Student: The target is the divalent-cation tolerance protein CutA.

Target sequence: MILVTAPKGKGVEIARKLVEARIAACVNVGNVKSIYWWQGKIEEDDEEILVIKTRLELVDKIVEYVKRIHPYQVPEIIILPIIGGYEEYLRWVRENTRK

Starting nanobody, with both chains numbered sequentially: QVQLVESGGGLVQAGGSLRLSCAASGSISSIFSMGWYRQAPGKERELVAAIRIRKGTTYYADSVKGRFTISRDNAKNTVYLQMNSLKPEDTAVYYCAAKLGRPDPPYWGQGTQVTVSS

Predicted complex (target, then binder):
Amino acid sequence: MILVTAPKGKGVEIARKLVEARIAACVNVGNVKSIYWWQGKIEEDDEEILVIKTRLELVDKIVEYVKRIHPYQVPEIIILPIIGGYEEYLRWVRENTRK
Amino acid sequence: QVQLVESGGGLVQAGGSLRLSCAASGSISSIFSMGWYRQAPGKERELVAAIRIRKGTTYYADSVKGRFTISRDNAKNTVYLQMNSLKPEDTAVYYCAAKLGRPDPPYWGQGTQVTVSS
Repeated sequence: MILVTAPKGKGVEIARKLVEARIAACVNVGNVKSIYWWQGKIEEDDEEILVIKTRLELVDKIVEYVKRIHPYQVPEIIILPIIGGYEEYLRWVRENTRK
Repeated sequence: QVQLVESGGGLVQAGGSLRLSCAASGSISSIFSMGWYRQAPGKERELVAAIRIRKGTTYYADSVKGRFTISRDNAKNTVYLQMNSLKPEDTAVYYCAAKLGRPDPPYWGQGTQVTVSS
């Protein structure tokens, strides 16, 4: 599973490209509020979060693809291991990603 | 690839005003922030003013508060620095900077000289 944050309006575009390339089985796109320090102040932005479900073997391909198409030079890309889940869903992920 | 082009520098007497412009061009889908840094001879480059392009939130260094105003024209991908009540210590090369994303390194302009005579 991979988490990616994108500017508002860009997350759905990235998600489509990942699914079209068959390197992700499904991408959830959600709205998030990002809270962080900027120039001595707490700032807030509305952004989009991508929850990318794929096979372990495709993680490096996703990272490379996102780096090429993401509007940022240093995009937020965080990899989380799926330690388990509902087996029928996990099988569906394997079946809906390219070999 | 982003290019930044500064203009508006020059020589001015103390108490005078200048307006700097910085136009961003190239492959731009979004910009997080733009701003102005300055570097006087023998000193480190320092942040003078910055603006969040989408939100409009501004920052000013203490040394320029009340005298300098940063503004934006998002249709032109351009920011301006209005510098009023200029002092000899404002003399520096002024650099435009732009960040596309929050953690991104800045793109830099070539710089424009501002000289304030006493």

Every structure and binding effect discussed here comes from computer prediction; none has been measured in a laboratory.

Trial 1 makes S33P + T58S on the starting design. Ser33, in CDR1, only grazes the target's Trp38, and Thr58, in CDR2, hydrogen-bonds through its backbone to the target's Lys41. What happens?

Tutor: The pair is expected to hurt badly, so the starting design remains the running best. The model can't place the changed binder reliably, which leaves no new contacts to read. Proline's rigid ring may disturb CDR1, but this trial alone can't separate the two edits.

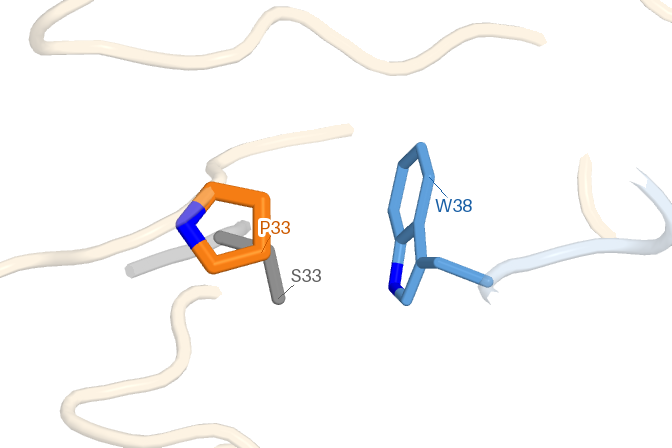
S33P beside the target's Trp38, with the old side chain gray, the new one orange and the target's residue blue. Dashes in these pictures mark polar contacts in a single prediction; the description keeps to bonds found in a majority of the models.

Student: Trial 2 keeps T58S but pairs it with I51L, again on the starting design. Ile51 sits in CDR2 and makes only slight contact with the target's Trp38. Does this pair change much?

Tutor: Hardly anything: it is expected neither to help nor to hurt noticeably, and it isn't carried forward. Leu51 makes the same slight contact with Trp38, as might be expected from a greasy side chain of equal size. Ser58 loses the hydrogen bond to Lys41, so that bond seems to matter little. That also shifts suspicion for trial 1 towards S33P.

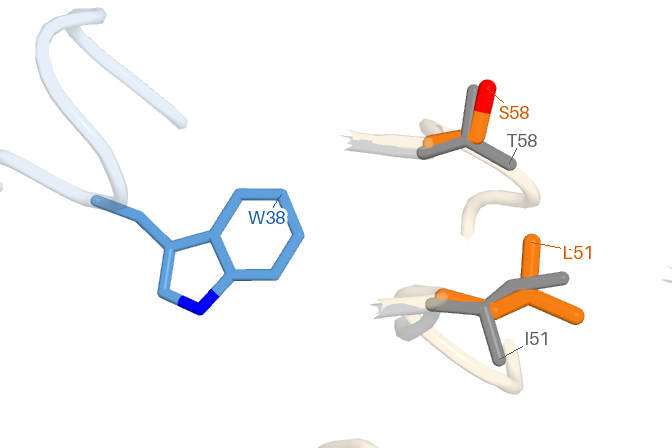
T58S and I51L, shown with the target's Trp38.

Student: Trial 3 is S30I + D104A. In CDR1, Ser30 lightly touches the target's Pro7, Pro71 and Tyr72. In CDR3, Asp104 rests against Tyr72 and Gln73, and its side chain hydrogen-bonds to the backbone of Gln73 and Val74. What does the swap do?

Tutor: It is expected to help, and both edits are carried forward in a new running best. Ile30 now lies against Pro7, Lys10, Pro71 and Tyr72, while Ala104 keeps only light contact with Gln73 and Val74. Elsewhere, the binder's Arg54 gains a hydrogen bond to the backbone of Lys8, and Tyr107 loses its contacts with Gln73. Ile's larger, greasier side chain probably explains the new CDR1 contacts, but the gain can't be assigned to either edit.

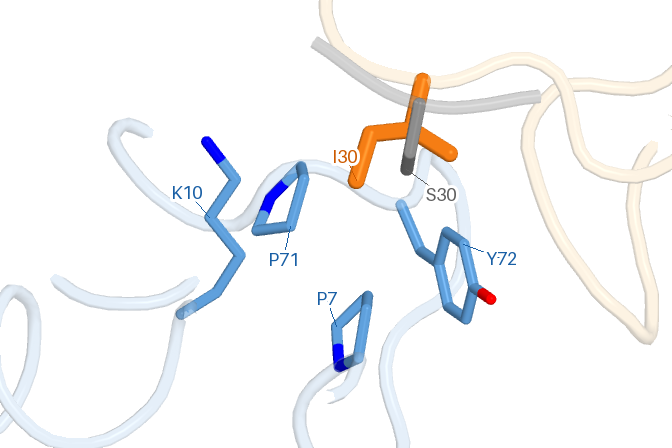
S30I, shown with the target's Pro7, Lys10, Pro71 and Tyr72.

Student: Trial 4 tries T58Q + Y59L on that design. Thr58 still has its backbone hydrogen bond to Lys41, and neighbouring Tyr59 lies against the target's Trp38 and Gln39. How does it fare?

Tutor: This one is expected to hurt, and the running best stands. Gln58 finds no lasting partner on the target. Leu59 leaves Trp38 and sits against Gln39 and Lys41 instead. A likely reason is that Leu has no aromatic ring to set against Trp38, though T58Q may contribute.

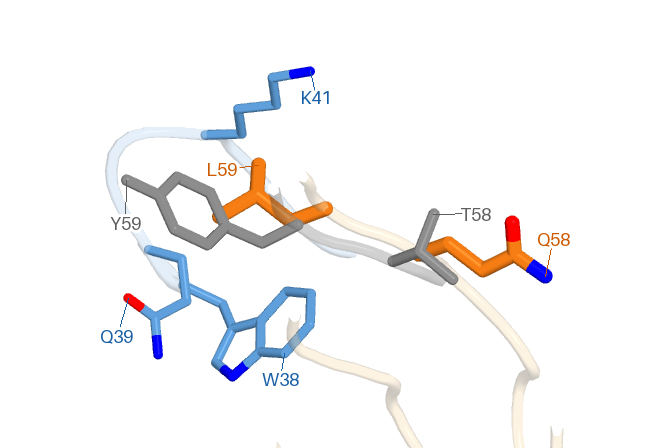
Y59L and T58Q, shown with the target's Trp38, Gln39 and Lys41.

Student: Trial 5 is I30L + L100V. Ile30 touches Pro7, Lys10, Pro71 and Tyr72, while Leu100, in CDR3, shares a backbone-to-backbone hydrogen bond with the target's Gln73. Both replacements stay greasy. Is that enough?

Tutor: Apparently not: the pair is expected to hurt, so neither edit is kept. Leu30 holds on to Pro71 alone. Val100 keeps the backbone bond and adds contacts with Tyr72 and Gln73, but Arg54 loses its bond to Lys8 and Lys55 its contact with Glu43. Leu and Ile are equal in size and similarly greasy, so side-chain shape may matter at position 30.

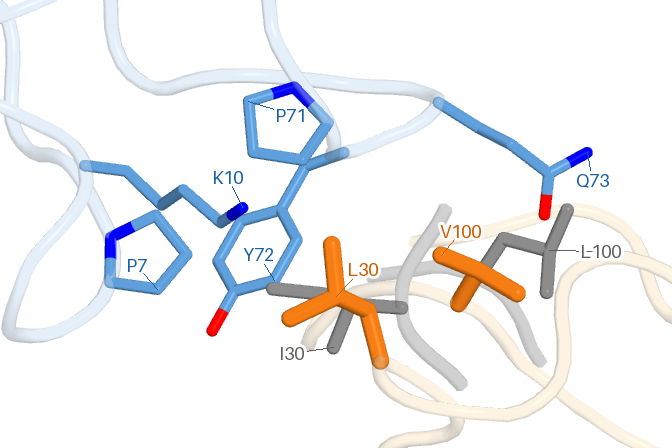
I30L and L100V, shown with the target's Pro7, Lys10, Pro71, Tyr72 and Gln73.

Student: Trial 6 moves to CDR2 with K55R + T57N. Lys55 touches the target's Glu43 and hydrogen-bonds to the backbone of Glu44. Thr57 touches Trp38 and Glu43 and hydrogen-bonds to Glu43. What changes?

Tutor: The running best survives again, because this pair is expected to hurt. Arg55 keeps the bond to Glu44's backbone but rests on Glu44 rather than Glu43. Asn57 keeps its hydrogen bond to Glu43 and loses Trp38. In CDR3, Arg102 also loses its salt bridge with Asp45. Since Arg keeps Lys's positive charge, the lost contacts are the likelier cause.

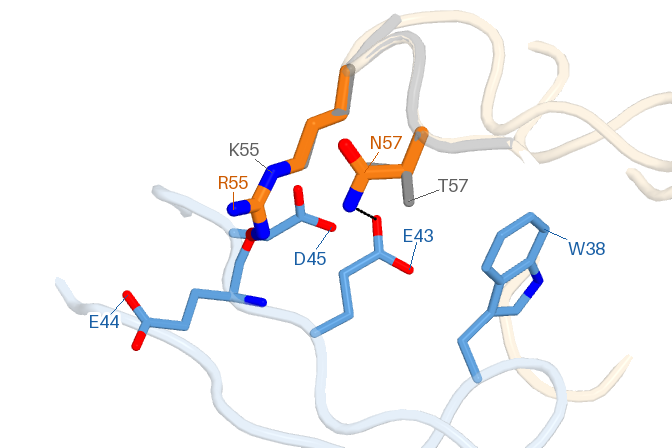
K55R and T57N, shown with the target's Trp38, Glu43, Glu44 and Asp45.

Student: Trial 7 combines F32Y + R52N. Phe32, in CDR1, lies against the target's Tyr36 and Trp38. Arg52, in CDR2, hydrogen-bonds to Tyr36, touches Trp38 and forms salt bridges with Glu43 and Asp45. What do Tyr and Asn do there?

Tutor: Together they are expected to hurt severely, and the running best is unchanged. The binder's position can't be predicted with confidence, so the new contacts are unknown. Asn is neutral and can't replace Arg's salt bridges to two acidic residues, which is a likely part of the problem. Whether Tyr32 adds to it can't be told.

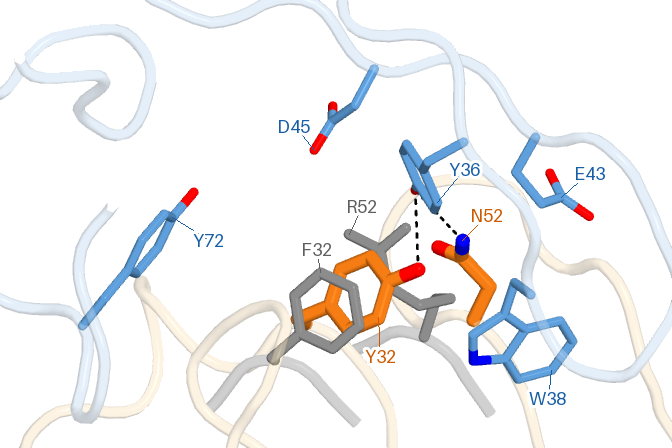
R52N and F32Y, shown with the target's Tyr36, Trp38, Glu43, Asp45 and Tyr72.

Student: Trial 8 returns to Phe32, still against Tyr36 and Trp38, with F32L + P103H. Pro103, in CDR3, touches the target's Val74. Does Leu do the job?

Tutor: A large loss is expected, so Phe32 and Pro103 both stay. Again the model gives no dependable placement to inspect. Leu is greasy but not aromatic, which may suit Tyr36 and Trp38 less well; polar His beside Val74 could also contribute.

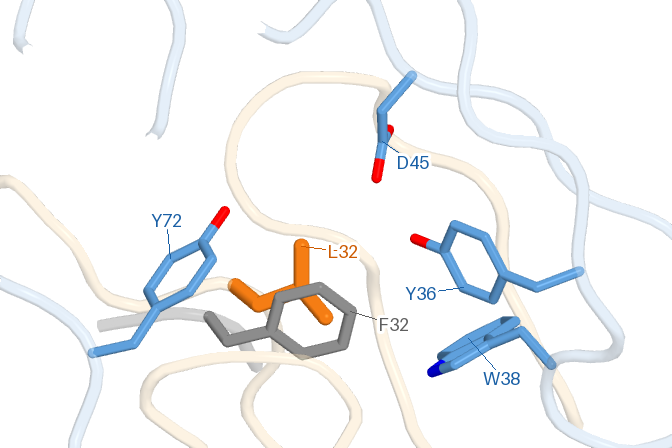
F32L, shown with the target's Tyr36, Trp38, Asp45 and Tyr72.

Student: Trial 9 tests I30S + R54K. It takes position 30 back to Ser, giving up Ile's contacts with Pro7, Lys10, Pro71 and Tyr72. Arg54, in CDR2, hydrogen-bonds to the backbone of Lys8. How much does this cost?

Tutor: Almost nothing in the prediction, which rates the pair about level with the running best. It isn't carried forward. Ser30 touches only Pro71, and Lys54 has no stable contact, yet Leu100 and Tyr107 both gain contact with Gln73. Those gains may offset the losses. The result also cautions against crediting trial 3 to Ile30 alone.

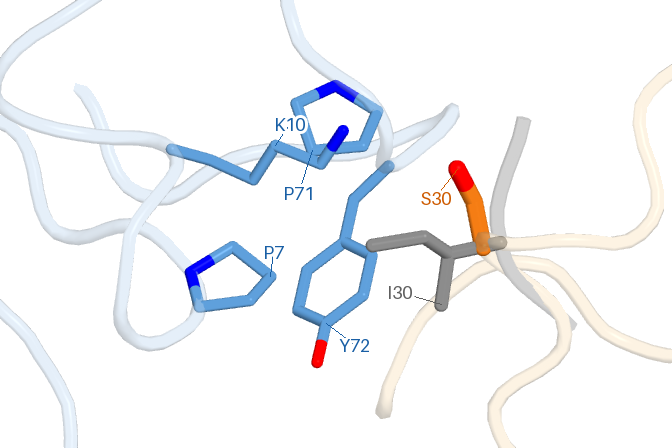
I30S, shown with the target's Pro7, Lys10, Pro71 and Tyr72.

Student: Trial 10 is T57S + P105R. Thr57 touches Trp38 and Glu43 and hydrogen-bonds to Glu43. Pro105, in CDR3, rests on Gln73. What does the prediction say?

Tutor: The pair is expected to help, and the design carrying both becomes the running best. Ser57 keeps Trp38 and the hydrogen bond to Glu43. Arg105 bonds to Gln73 through its backbone, and Ala104 now touches Gln73 too. There are losses: Ile30 leaves Pro71 and Tyr72, and Arg102 loses Asp45. Arg's positive charge may suit this acidic target surface, but no contact shows its side chain at work.

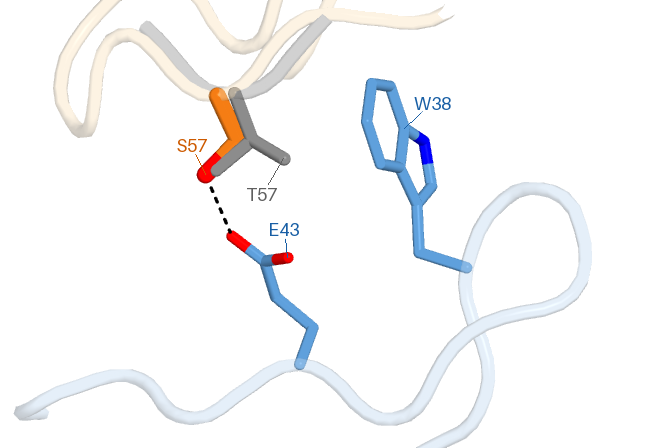
T57S, shown with the target's Trp38 and Glu43.

Student: Trial 11 makes Y59A + G101R on the new design. Tyr59 covers Trp38 and Gln39, while Gly101, in CDR3, only brushes Tyr72. What follows?

Tutor: Binding is expected to suffer heavily, and the running best holds. The complex can't be modelled confidently. Ala removes the aromatic ring that faced Trp38, in line with the Tyr59 result in trial 4. Arg is also far bulkier than Gly, so either edit could be responsible.

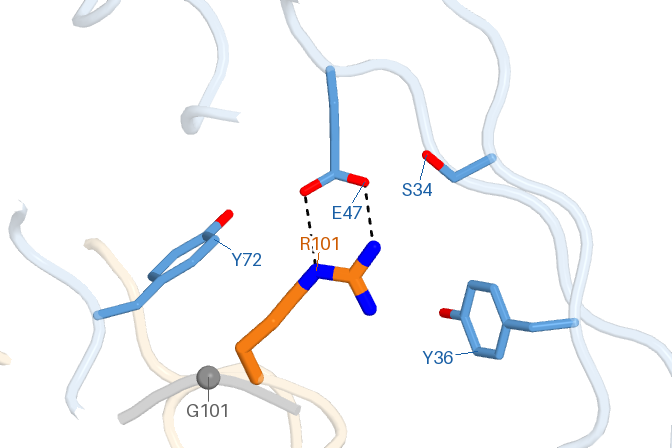
G101R, shown with the target's Ser34, Tyr36, Glu47 and Tyr72.

Student: Trial 12 alters CDR3 twice, with P103Y + R105D. Pro103 touches Val74, and Arg105 has its backbone hydrogen bond to Gln73. What does the new pair do?

Tutor: It is expected to hurt, so the design from trial 10 stays in place. Tyr103 still meets Val74, but Asp105 loses the bond to Gln73. Ile30 recovers Pro71 and Tyr72, and Lys55 gains a salt bridge with Glu43, evidently without making up the difference. Asp's negative charge may be unwelcome near an acidic surface, though P103Y could share the blame.

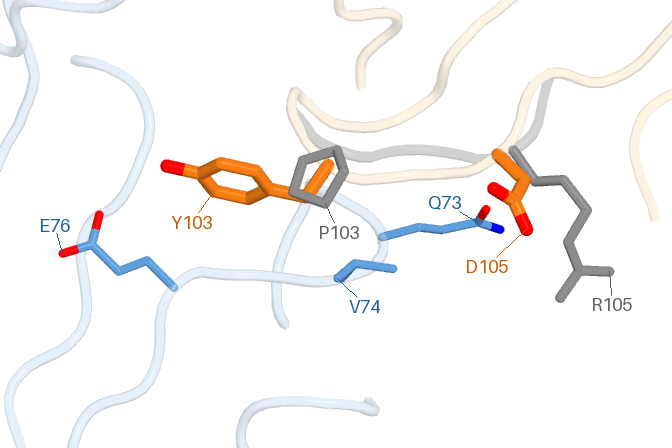
P103Y and R105D, shown with the target's Gln73, Val74 and Glu76.

Student: Trial 13 puts Ser at the same position, as S29Y + R105S. Ser29, in CDR1, lightly touches Lys10 and Pro71, and Arg105 still bonds to Gln73 through its backbone. Does Tyr29 find more to hold?

Tutor: It does, reaching Pro71, Tyr72 and Gln73, but the pair is still expected to hurt and isn't adopted. Ser105 has no lasting contact, Phe32 leaves Trp38, and Ala104 leaves Gln73. Bulky Tyr29 may gain its contacts at the expense of Phe32's. Losing Arg105 is another possible cause.

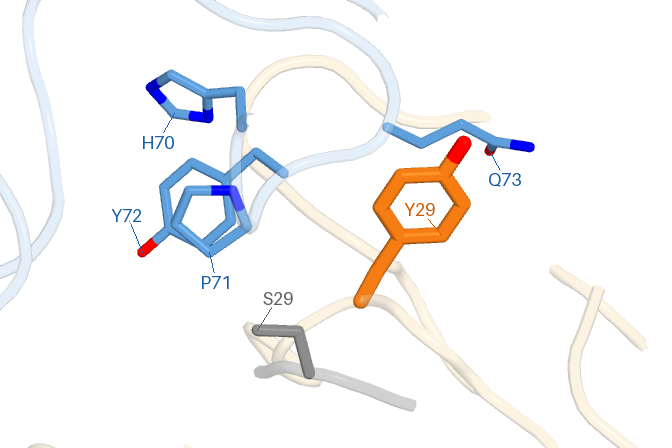
S29Y, with the old binder laid onto the new pose and the target's His70, Pro71, Tyr72 and Gln73 drawn.

Student: Trial 14 is I30V + K55I. Ile30 now touches only Pro7 and Lys10. Lys55 rests on Glu43 and Glu44 and hydrogen-bonds to Glu44's backbone. What becomes of the design?

Tutor: It is expected to improve, and both edits enter the running best. Val30 touches Pro7, Lys10, Pro71 and Tyr72. Ile55 sits against Glu43 and Asp45, Arg52 gains contact with Glu43, and Arg54 trades its bond to Lys8 for a salt bridge with Asp45. That new charge pairing may offset the loss of Lys55's charge, but the two edits remain unseparated.

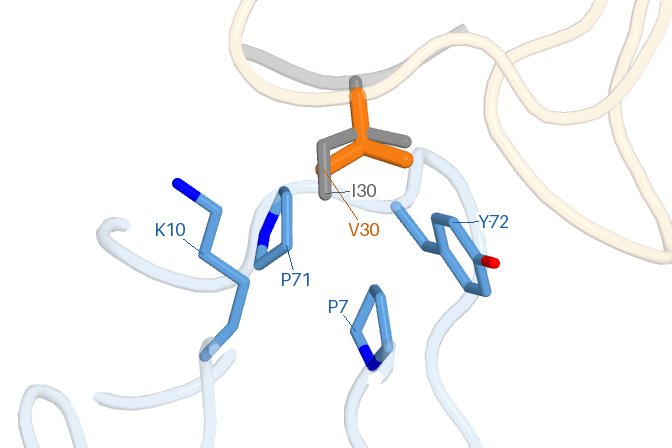
I30V, shown with the target's Pro7, Lys10, Pro71 and Tyr72.

Student: Trial 15 tries G101I + P103Y on this version. Gly101 still barely meets Tyr72, and Pro103 touches Val74. What do the larger side chains do?

Tutor: They make more contacts, yet the pair is expected to hurt badly and is dropped. Ile101 reaches Gln73 and Val74, and Tyr103 reaches Val74, Pro75 and Glu76. Meanwhile the whole binder shifts, and Val30 loses Pro71 and Tyr72 while Phe32 loses Tyr72. The added bulk in CDR3 probably forces that shift.

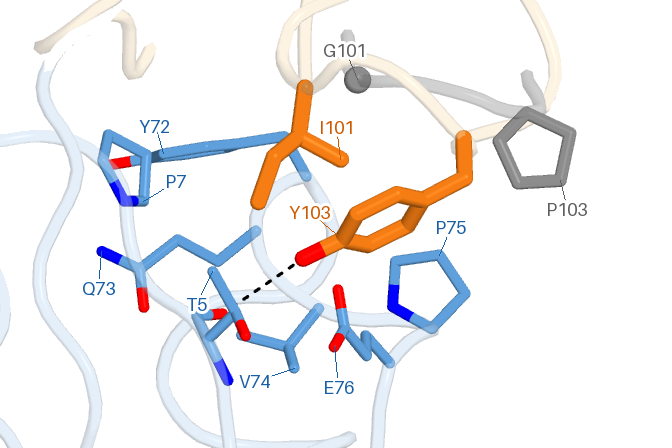
P103Y and G101I, shown with target residues including Tyr72, Gln73, Val74, Pro75 and Glu76.

Student: Trial 16 is S57P + R102Y. Ser57 hydrogen-bonds to Glu43. Arg102 lies against Tyr36 and forms a salt bridge with Glu47. Can Tyr stand in for Arg?

Tutor: The prediction is a severe loss, and the running best doesn't move. No trustworthy arrangement emerges. Tyr lacks the positive charge needed to pair with Glu47, and Pro can't offer the hydroxyl that Ser57 has, so either edit may do harm.

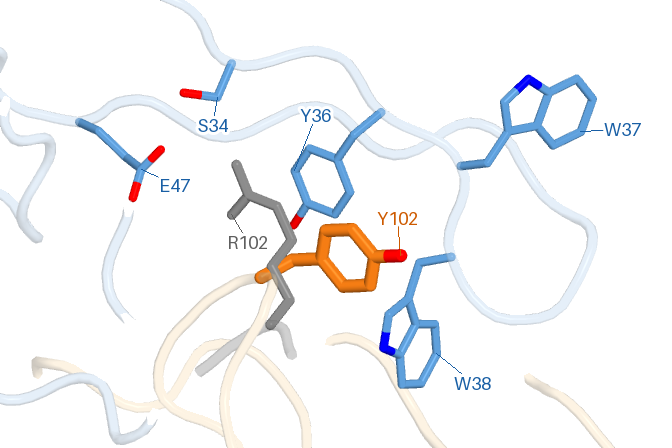
R102Y, shown with the target's Ser34, Tyr36, Trp37, Trp38 and Glu47.

Student: Trial 17 makes G101A + A104Y. Gly101 has its faint contact with Tyr72, and Ala104 rests on Gln73. How does CDR3 take these?

Tutor: Poorly: the two are expected to hurt a great deal, and neither is kept. The model can't settle on a binding position. Tyr is much larger than Ala and may not fit beside Gln73, but G101A can't be cleared.

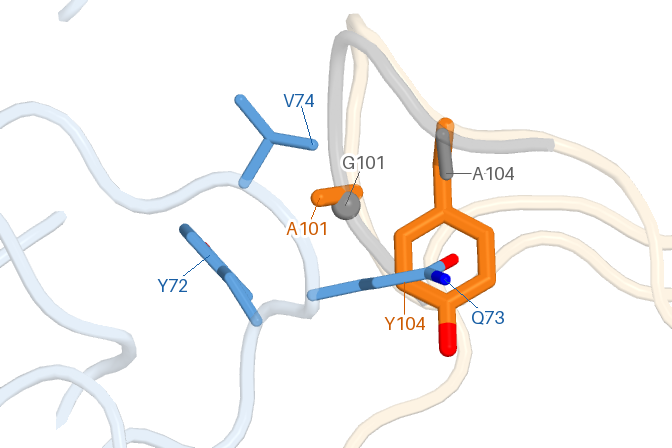
A104Y and G101A, shown with the target's Tyr72, Gln73 and Val74.

Student: Trial 18 repeats G101A, now with I51Y. Ile51 and Gly101 make only slight contacts, with Trp38 and Tyr72 respectively. What is the result?

Tutor: Another large loss is expected, so the running best remains the design from trial 14. Ala101 touches Tyr72 and Val74, and Tyr51 still just grazes Trp38. Some contacts appear elsewhere, but Val30 loses Lys10, Phe32 loses Tyr72, and Tyr59 loses Trp38. The contacts don't fully explain so large a drop.

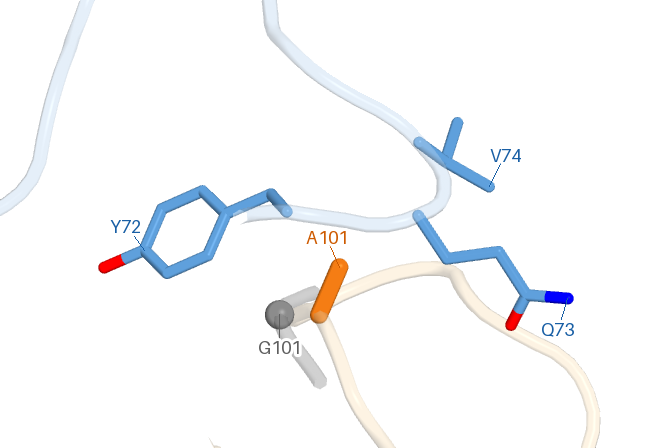
G101A, shown with the target's Tyr72, Gln73 and Val74.

Student: Which design comes out on top, and what does it teach about this target?

Tutor: The design from trial 14 is the overall best, and it is predicted to bind far better than the start. It carries S30V, K55I, T57S, D104A and P105R.

Final design: QVQLVESGGGLVQAGGSLRLSCAASGSISVIFSMGWYRQAPGKERELVAAIRIRIGSTYYADSVKGRFTISRDNAKNTVYLQMNSLKPEDTAVYYCAAKLGRPARPYWGQGTQVTVSS

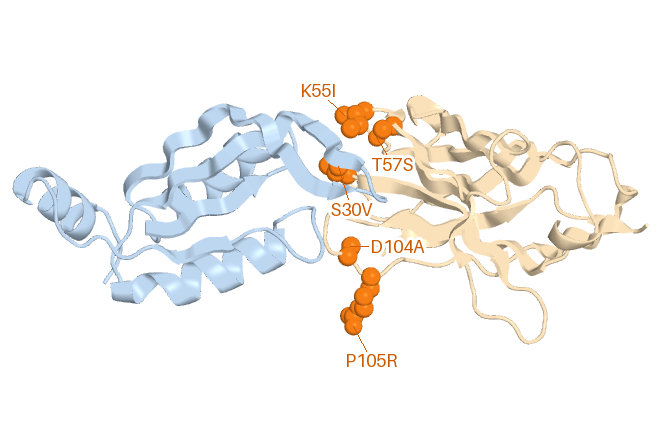
The whole final complex, target pale blue and binder pale orange, with the side chains that differ from the start as orange spheres.

Student: So what does this target want from a binder?

Tutor: The predictions favor aromatic side chains against the target's Tyr36 and Trp38. Phe32 and Tyr59 fill that role, and every replacement tried at either position falls in a losing trial. They also favor positive charge facing the acidic strand residues: Arg52 pairs with Glu43 and Asp45, Arg54 with Asp45 and Asp46, and Arg102 with Glu47. Replacing Arg52 or Arg102 with a neutral residue goes with a large loss, although another edit is present each time. Arg54 looks less strict, since Lys there, alongside I30S, costs little in an earlier design.

Around those anchors, small or modest side chains do best. Position 57 suits Ser, which bonds to Glu43, while Asn and Pro appear only in losing pairs. Position 55 accepts greasy Ile. Val30 meets Pro7, Lys10, Pro71 and Tyr72, but position 30 is no simple matter of greasiness: Leu does worse in its pair, and Ser holds level in another.

In CDR3, keep Gly101, because Arg, Ile and Ala all come with large losses. Keep Pro103 too, and a small Ala at 104. Arg105 is favored over Pro, Asp and Ser, though its side chain's role is unclear. Avoid Pro at 33, and don't chase contacts with bulk: Tyr29, Ile101 and Tyr103 all gain some in trials that lose overall. Nearly all these lessons come from paired edits, so testing each edit alone is the natural next check.